# Tuning a minibinder against a helix-turn-helix protein

An arginine stands out on one helix of the target, with a leucine beside it and glutamates about a turn away. The target is a helix-turn-helix domain-containing protein from Rhizobiaceae, possibly just one domain of it, and a 68-residue minibinder faces it with two helices.

Target: MIEFSYEAIIERILSKNRWGSEGALATELGIAPNTWTAYKKGVRSFGLHEVAKICDILEVTPHWLLFGTEGLESDLRGRVEKLIRELHDEAKIYLPDRAVAIVVDRHYTALLSQIVEPDDREEIDLRLRLLRKEISKEIAEARVTPGSGKRSA

Starting binder: SEEEEEEEDLEEMLELLAEGVEASGERYERAERDPNYSPEEKRRRKQRYAARARADAEQALEELRAHQ

Backbone model:
Amino acid sequence: MIEFSYEAIIERILSKNRWGSEGALATELGIAPNTWTAYKKGVRSFGLHEVAKICDILEVTPHWLLFGTEGLESDLRGRVEKLIRELHDEAKIYLPDRAVAIVVDRHYTALLSQIVEPDDREEIDLRLRLLRKEISKEIAEARVTPGSGKRSA
Amino acid sequence: SEEEEEEEDLEEMLELLAEGVEASGERYERAERDPNYSPEEKRRRKQRYAARARADAEQALEELRAHQ
């Protein structure tokens, strides 16, 4: 179970203050001073509408606000597709778009299963380097010359 | 030569897998210290990193076996 740290949420809001005082921050968020104090003391919880407004104004995701991490980068599937296309192009293998989509879906799904922290850019970069090697190996194995396979005639 | 390229590809794969094991071990230790998660979530993350490290090590052994 993920545990909410309300103090951590408030600290994250404060960390994005670019308007000077806490009072200026609260004003920018459209929160009256007494209500802001109630949030800070934990006497009042943020509603979903307020969370959405805070995220919009602070330019953060709800995931980051609530949990202190960023979600998975939005173009990771695109990076996987680019890698697959590049490697097949280098190998001079034509894949029609439908075949590309199938291969991308399989590898992207596998990649997602390997990622523990979605915003850990170093881990994702490492997994992409490994993925490059795995795809290259797949291509090399698929290109085994006729009659020279494991049990070639 | 194709034999030299194949050996270099294997060495690079093994090096990346070793990096994965080390990275997962480091993150396992960090998860223990992360104040943003409950003790239960810390345990789950540690379990996932340990499983990731084990999977990378097993893949490295499989690659070595397949090379022979």
């Amino acid at each position: 179970m993920i545990e909410f740290s309300y103090e951590a949420i408030i600290e994250r809001i404060l960390s994005k203050n670019r308007w000077g005082s806490e009072g200026a921050l609260a004003t920018e968020l459209g929160i009256a001073p007494n209500t802001w104090t109630a949030y800070k003391k934990g006497v009042r919880s943020f509603g979903l509408h307020e969370v959405a407004k805070i995220c919009d104004i602070l330019e953060v995701t709800p995931h980051w606000l609530l949990f202190g991490t960023e979600g998975l980068e939005s173009d990771l599937r695109g990076r996987v597709e680019k890698l697959i296309r590049e490697l097949h192009d280098e190998a001079k293998i034509y894949l029609p778009d439908r075949a590309v989509a199938i291969v991308v879906d399989r590898h992207y799904t596998a990649l997602l299963s390997q990622i523990v922290e979605p915003d850990d850019r170093e881990e994702i970069d490492l997994r992409l380097r490994l993925l490059r090697k795995e795809i290259s190996k797949e291509i090399a194995e698929a290109r085994v010359t006729p009659g020279s396979g494991k049990r070639s005639a | 030569s194709e034999e030299e390229e194949e050996e270099e590809d294997l060495e690079e794969m093994l090096e990346l897998l070793a990096e994965g094991v080390e990275a997962s071990g480091e993150r396992y230790e960090r998860a223990e210290r992360d104040p943003n998660y409950s003790p239960e979530e810390k345990r789950r993350r540690k379990q996932r990193y340990a499983a990731r490290a084990r999977a990378d090590a097993e893949q490295a052994l499989e690659e070595l076996r397949a090379h022979q």

Every structure here is computed, and every gain, loss or tie is an estimate rather than a measurement. Each design mutates the incumbent, the best binder so far, and is compared with it. Residues numbered above 100 are always the target's.

## Design 1: D56T

Q: Is D56T predicted to weaken or strengthen the binder's grip on the target?

A: To weaken it. On binder helix 2, D56 forms a salt bridge with target R127. Threonine offers only an uncharged hydrogen bond, and that probably accounts for the loss in this setting, despite new contacts from binder R27 and R52.

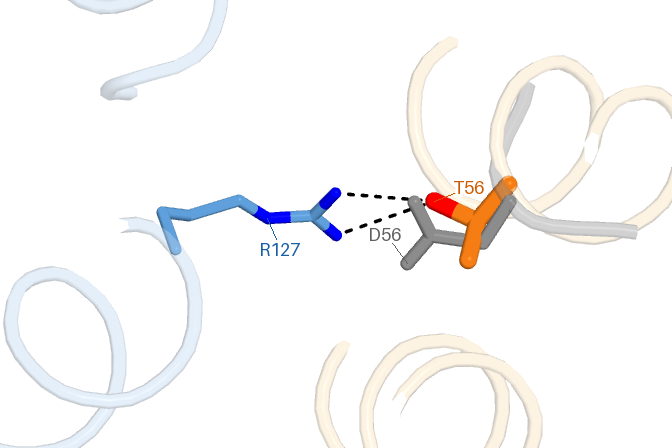
D56T beside target R127, with the old binder overlaid on the new pose; close-ups show old side chains gray, new ones orange and target residues blue. Dashes in these pictures mark polar contacts in a single prediction; the text follows the consensus of the predictions, so the two can differ.

## Design 2: R45N

Q: Is R45N tolerated without loss of predicted affinity?

A: No, predicted affinity falls. R45 on helix 2 pairs with E117 in a target loop. Short, neutral asparagine rests against V116 instead, apparently a poor exchange for the salt bridge.

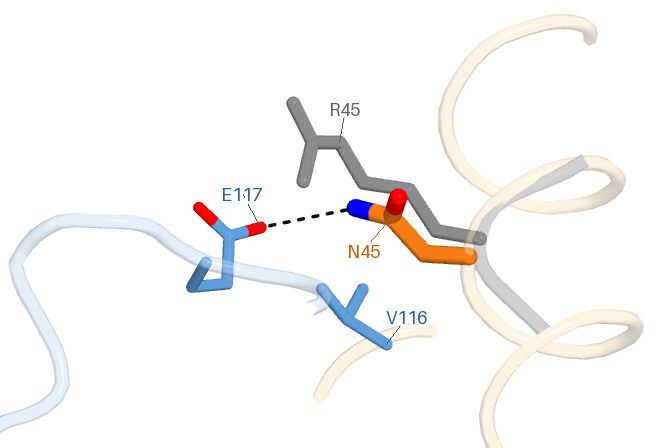
R45N with target V116 and E117.

## Design 3: R43E, R48Q, A51E, D56L

Q: Does the R43E, R48Q, A51E, D56L variant retain less modelled affinity than the incumbent?

A: Yes, far less. All four lie on helix 2, where positions 43 and 51 make no lasting target contact before or after. Q48 still touches target V116 but loses arginine's hydrogen bonds to the I115 and V116 backbone. L56 gives up the R127 salt bridge and only grazes R127 and L130. No single mutation can be blamed.

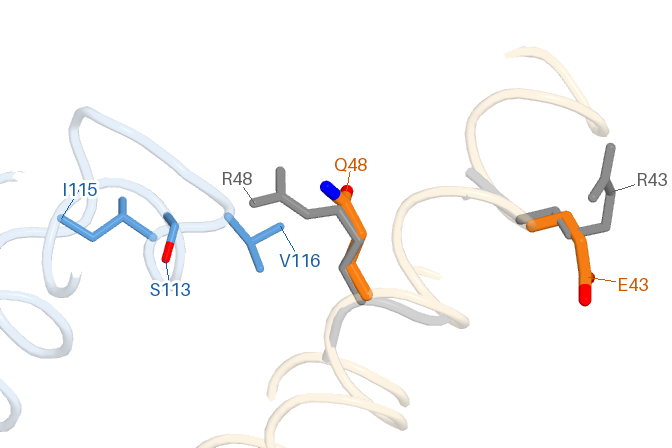
R48Q and R43E with target S113, I115 and V116.

## Design 4: R52Q

Q: Does R52Q compromise predicted binding?

A: Yes, severely. R52 on helix 2 lies against target Q114 and R127, close to the latter's like charge. Glutamine removes that repulsion, hydrogen-bonds to E123 and the Q114 backbone, and touches V116 and R127, while the binder shifts. These contacts do not explain the drop; perhaps arginine's reach or charge matters near the acidic E123.

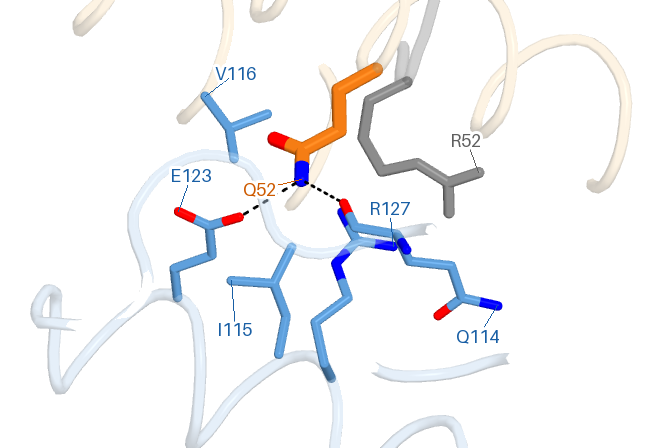
R52Q with target Q114, I115, V116, E123 and R127.

## Design 5: E63H

Q: Is E63H computed to be affinity-enhancing, affinity-reducing or neutral?

A: Neutral, so the incumbent stays. Near the end of helix 2, a salt bridge to target K137 gives way to histidine resting on that lysine. The bridge may contribute little, or new contacts elsewhere, including binder R52 pairing with target E123, may compensate.

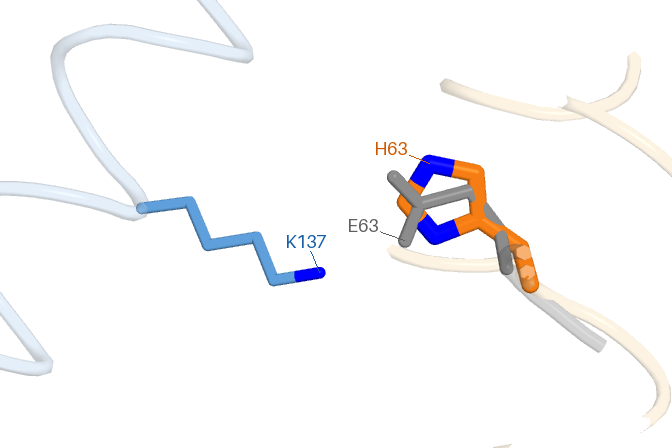
E63H beside target K137.

## Design 6: E12I, S24K, Q59S, E63Q

Q: Do E12I, S24K, Q59S and E63Q together loosen or tighten the modelled grip?

A: They loosen it greatly, and the binder cannot be placed reliably. In the incumbent, E12 and E63 form salt bridges with target K133 and K137, Q59 hydrogen-bonds to E134, and S24 has no stable partner. Disturbing these polar links together may be too much, but the new contacts are unknown.

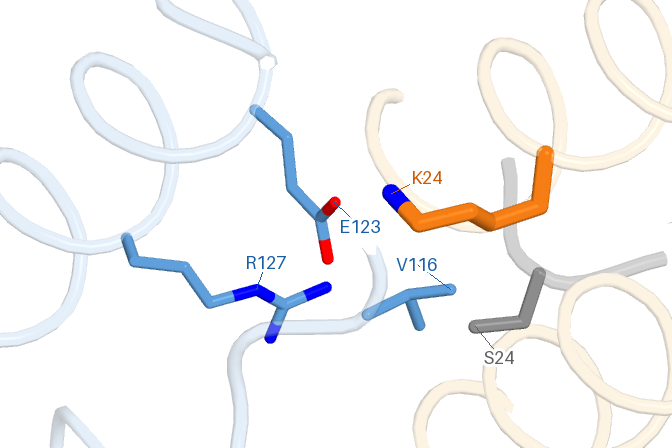
S24K with target V116, E123 and R127.

## Design 7: L16M, S38Q, R48A, D56Y

Q: Can the binder take L16M, S38Q, R48A and D56Y without losing computed affinity?

A: No, the computed loss is large. The binder moves, and on helix 1, M16 trades leucine's contact with target L126 for K133. A48 loses the backbone hydrogen bonds, while Y56 swaps the R127 salt bridge for a hydrogen bond and leans on L130. Loop position 38 stays clear of the target. Their separate effects remain unresolved.

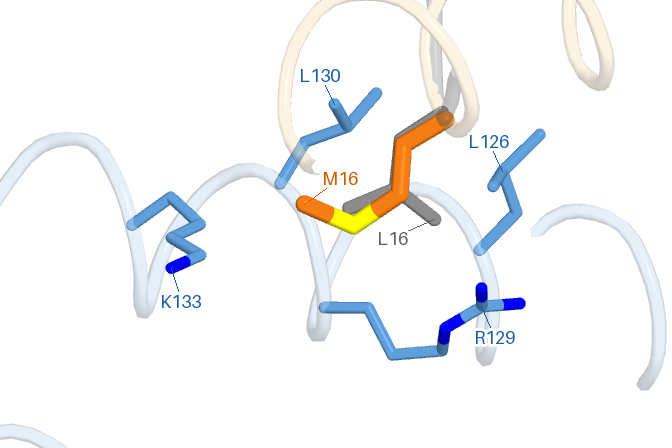
L16M with target L126, R129, L130 and K133.

## Design 8: G20M, S38I, R44M, R45K

Q: With G20M, S38I, R44M and R45K, is less affinity predicted than for the incumbent?

A: Yes, much less, and no trustworthy arrangement emerges. G20 on helix 1 just brushes target L126 and R127, so methionine might crowd them. Lysine keeps the charge of R45 but may reach E117 less well, and S38 and R44 have no regular contacts to lose. Both explanations are tentative.

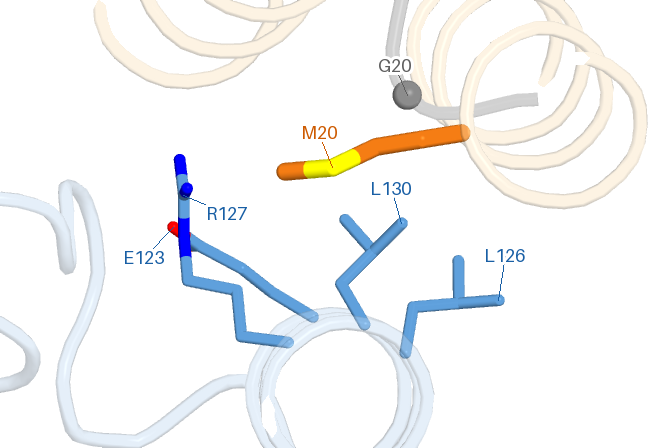
G20M with target E123, L126, R127 and L130.

## Design 9: E8R, R48Q, Y49F, R54A

Q: Is binding expected to suffer from E8R, R48Q, Y49F and R54A?

A: Yes, badly, and the binder's placement becomes uncertain. In the incumbent, R48 and Y49 both lie against target V116, with R48 also bonding to the loop's backbone. E8 and R54 do not consistently touch the target. Without dependable new contacts, the cause is unclear.

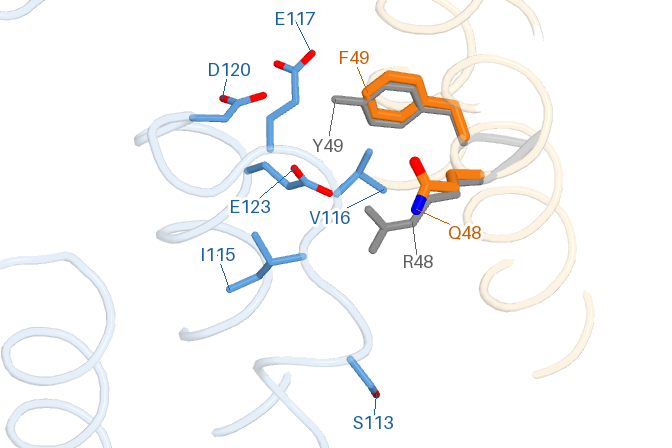
Y49F and R48Q with target S113, I115, V116, E117, D120 and E123.

## Design 10: A23L

Q: Do the predictions class A23L as affinity-enhancing, affinity-reducing or neutral?

A: Affinity-enhancing, and it becomes the incumbent. A23 on helix 1 makes no lasting contact, whereas leucine reaches target E122, E123 and L126 as the binder resettles. It probably fills unused space against L126 and the glutamates' nonpolar stems, a reminder that charged residues also offer surface to pack against.

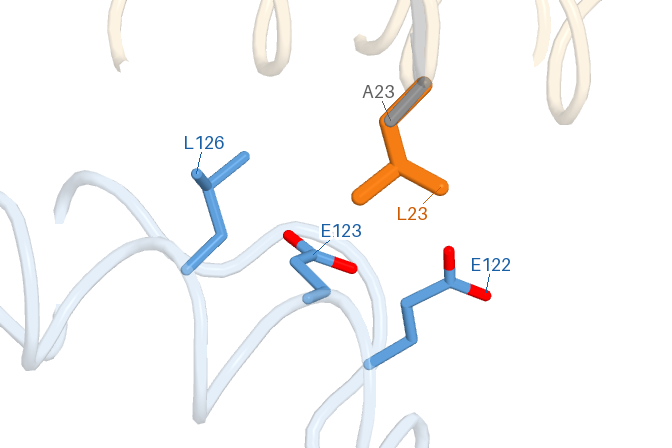
A23L with target E122, E123 and L126, the old binder overlaid on the new pose.

## Design 11: Y49F

Q: Does Y49F weaken or strengthen the predicted grip?

A: Neither, it is essentially unchanged, and the incumbent keeps its tyrosine. Phenylalanine preserves the contact from helix 2 to target V116 and adds E117. The hydroxyl therefore seems dispensable.

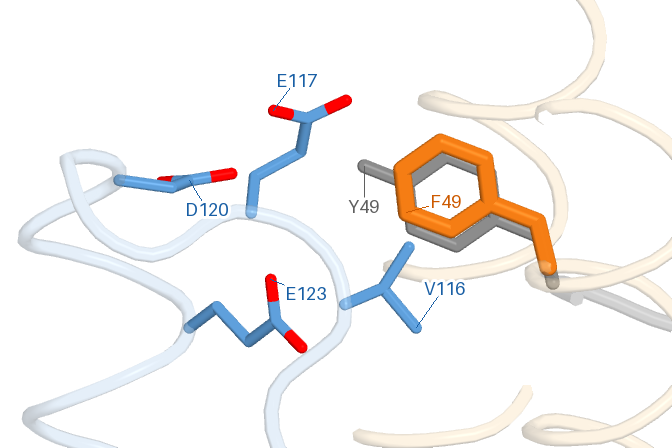
Y49F with target V116, E117, D120 and E123.

## Design 12: R48K

Q: Is R48K tolerated without loss of modelled affinity?

A: Yes, modelled affinity holds about level, and the incumbent stands. The binder shifts, and lysine keeps the contact with target V116 but drops the hydrogen bond to the I115 backbone. That bond may matter little, or a new one from binder R52 to the Q114 backbone may replace it.

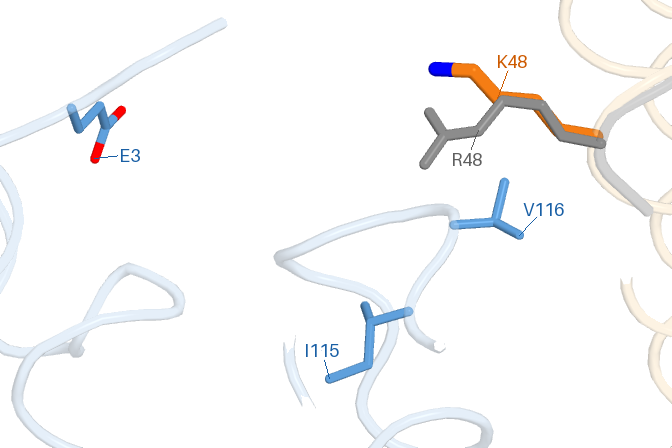
R48K with target E3, I115 and V116.

## Design 13: G20M, R44N, R48M, D56M

Q: Does the G20M, R44N, R48M, D56M variant retain less computed affinity than the incumbent?

A: Yes, far less. M20 presses against target E123, L126 and R127, and the binder is displaced. N44 loses a salt bridge that R44 makes with target E3 in this incumbent, M48 loses the I115 hydrogen bond, and M56 scarcely reaches R127. The added bulk at 20 may act as a wedge, though the lost polar links could equally be responsible.

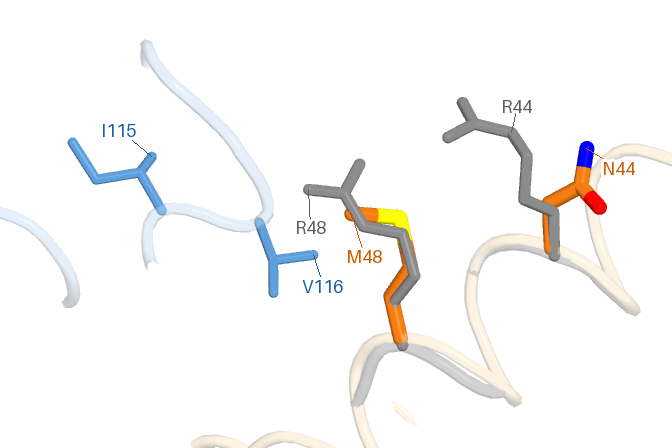
R48M and R44N with target I115 and V116, the old binder overlaid on the new pose.

## Design 14: M13L, S24Y, Y49F, D56L

Q: Do M13L, S24Y, Y49F and D56L compromise predicted binding?

A: No, they strengthen it, and all four pass into the new incumbent. On helix 1, Y24 lies against target E123 and R127 and hydrogen-bonds to both, where serine had no stable contact. L13 keeps K133 but leaves E134, F49 adds E117, and L56 surrenders the R127 salt bridge. The binder shifts, with R52 now bonding to the S113 and Q114 backbone and R48 releasing I115. Tyrosine may take over the role of D56 at R127, but this design cannot apportion credit.

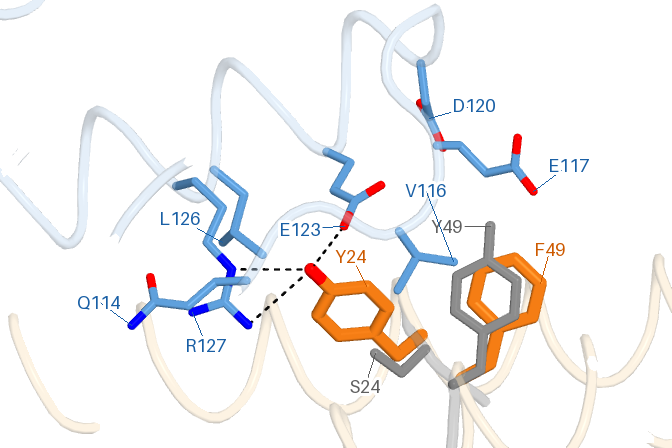
Y49F and S24Y with target Q114, V116, E117, D120, E123, L126 and R127.

## Design 15: R27H

Q: Is R27H predicted to enhance affinity, reduce it or leave it alone?

A: To reduce it. R27 on helix 1 forms salt bridges with target D120 and E122. Histidine, shorter and mostly uncharged, only touches and hydrogen-bonds to D120. This acidic pair seems to need a long, positive partner.

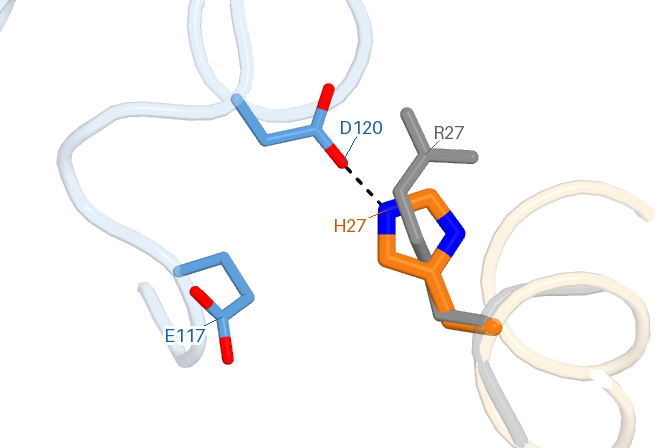
R27H with target E117 and D120, the old binder overlaid on the new pose.

## Design 16: R48A

Q: Does R48A loosen or tighten the computed grip?

A: Neither appreciably, so the incumbent remains. Here R48 only rests on target V116, and alanine does that too. The rest of the arginine appears to add little in this setting.

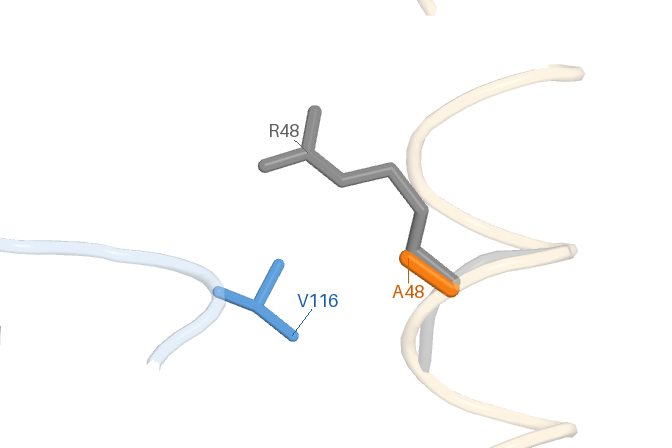
R48A beside target V116, the old binder overlaid on the new pose.

## Design 17: Y24L

Q: Is Y24L tolerated without loss of expected affinity?

A: No, expected affinity drops. Leucine only skims target E123, losing tyrosine's packing and hydrogen bonds with E123 and R127. This supports a real contribution from Y24, probably through both its ring and its hydroxyl.

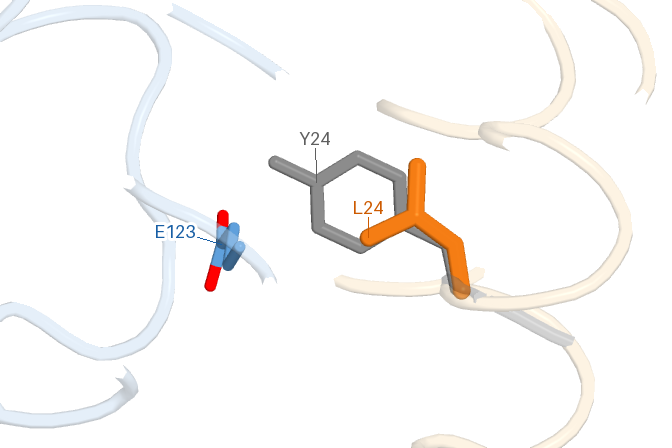
Y24L beside target E123, the old binder overlaid on the new pose.

## Design 18: L16I

Q: Does the L16I variant retain less predicted affinity than the incumbent?

A: No, about the same, and the incumbent is kept. Isoleucine still meets target R129 and L130 but exchanges L126 for K133, with which binder D9 and E12 also gain contacts. Either branched, nonpolar side chain seems to fit.

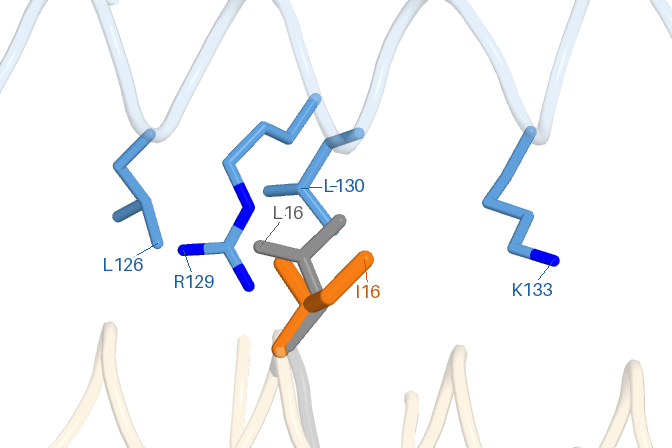
L16I with target L126, R129, L130 and K133.

## What this target wants from a binder

The best binder overall is design 14, carrying M13L, A23L, S24Y, Y49F and D56L. Its predicted binding is far stronger than the starting binder's, and its interface is modelled with confidence.

Final binder: SEEEEEEEDLEELLELLAEGVELYGERYERAERDPNYSPEEKRRRKQRFAARARALAEQALEELRAHQ

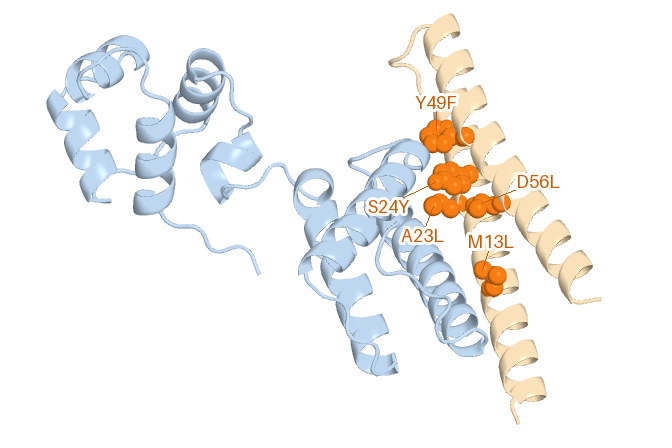
The final complex, with the target pale blue, the binder pale orange and side chains that differ from the start as orange spheres.

On helix 1, the predictions favor nonpolar side chains at 16, 17 and 23, covering the target surface around L126 and L130. They favor tyrosine at 24 to engage E123 and R127, and arginine at 27 for D120 and E122. On helix 2, they favor arginine at 45 for target E117, arginine at 52 beside Q114, and an aromatic ring at 49 against V116. Positions 48 and 63 look more forgiving.

The predictions argue against replacing those three arginines with shorter, neutral residues, or Y24 with leucine. They also suggest keeping an acid at 56 unless something else engages R127. Bulk at 20 and the loss of several polar links at once look risky, although that evidence comes only from combined mutations.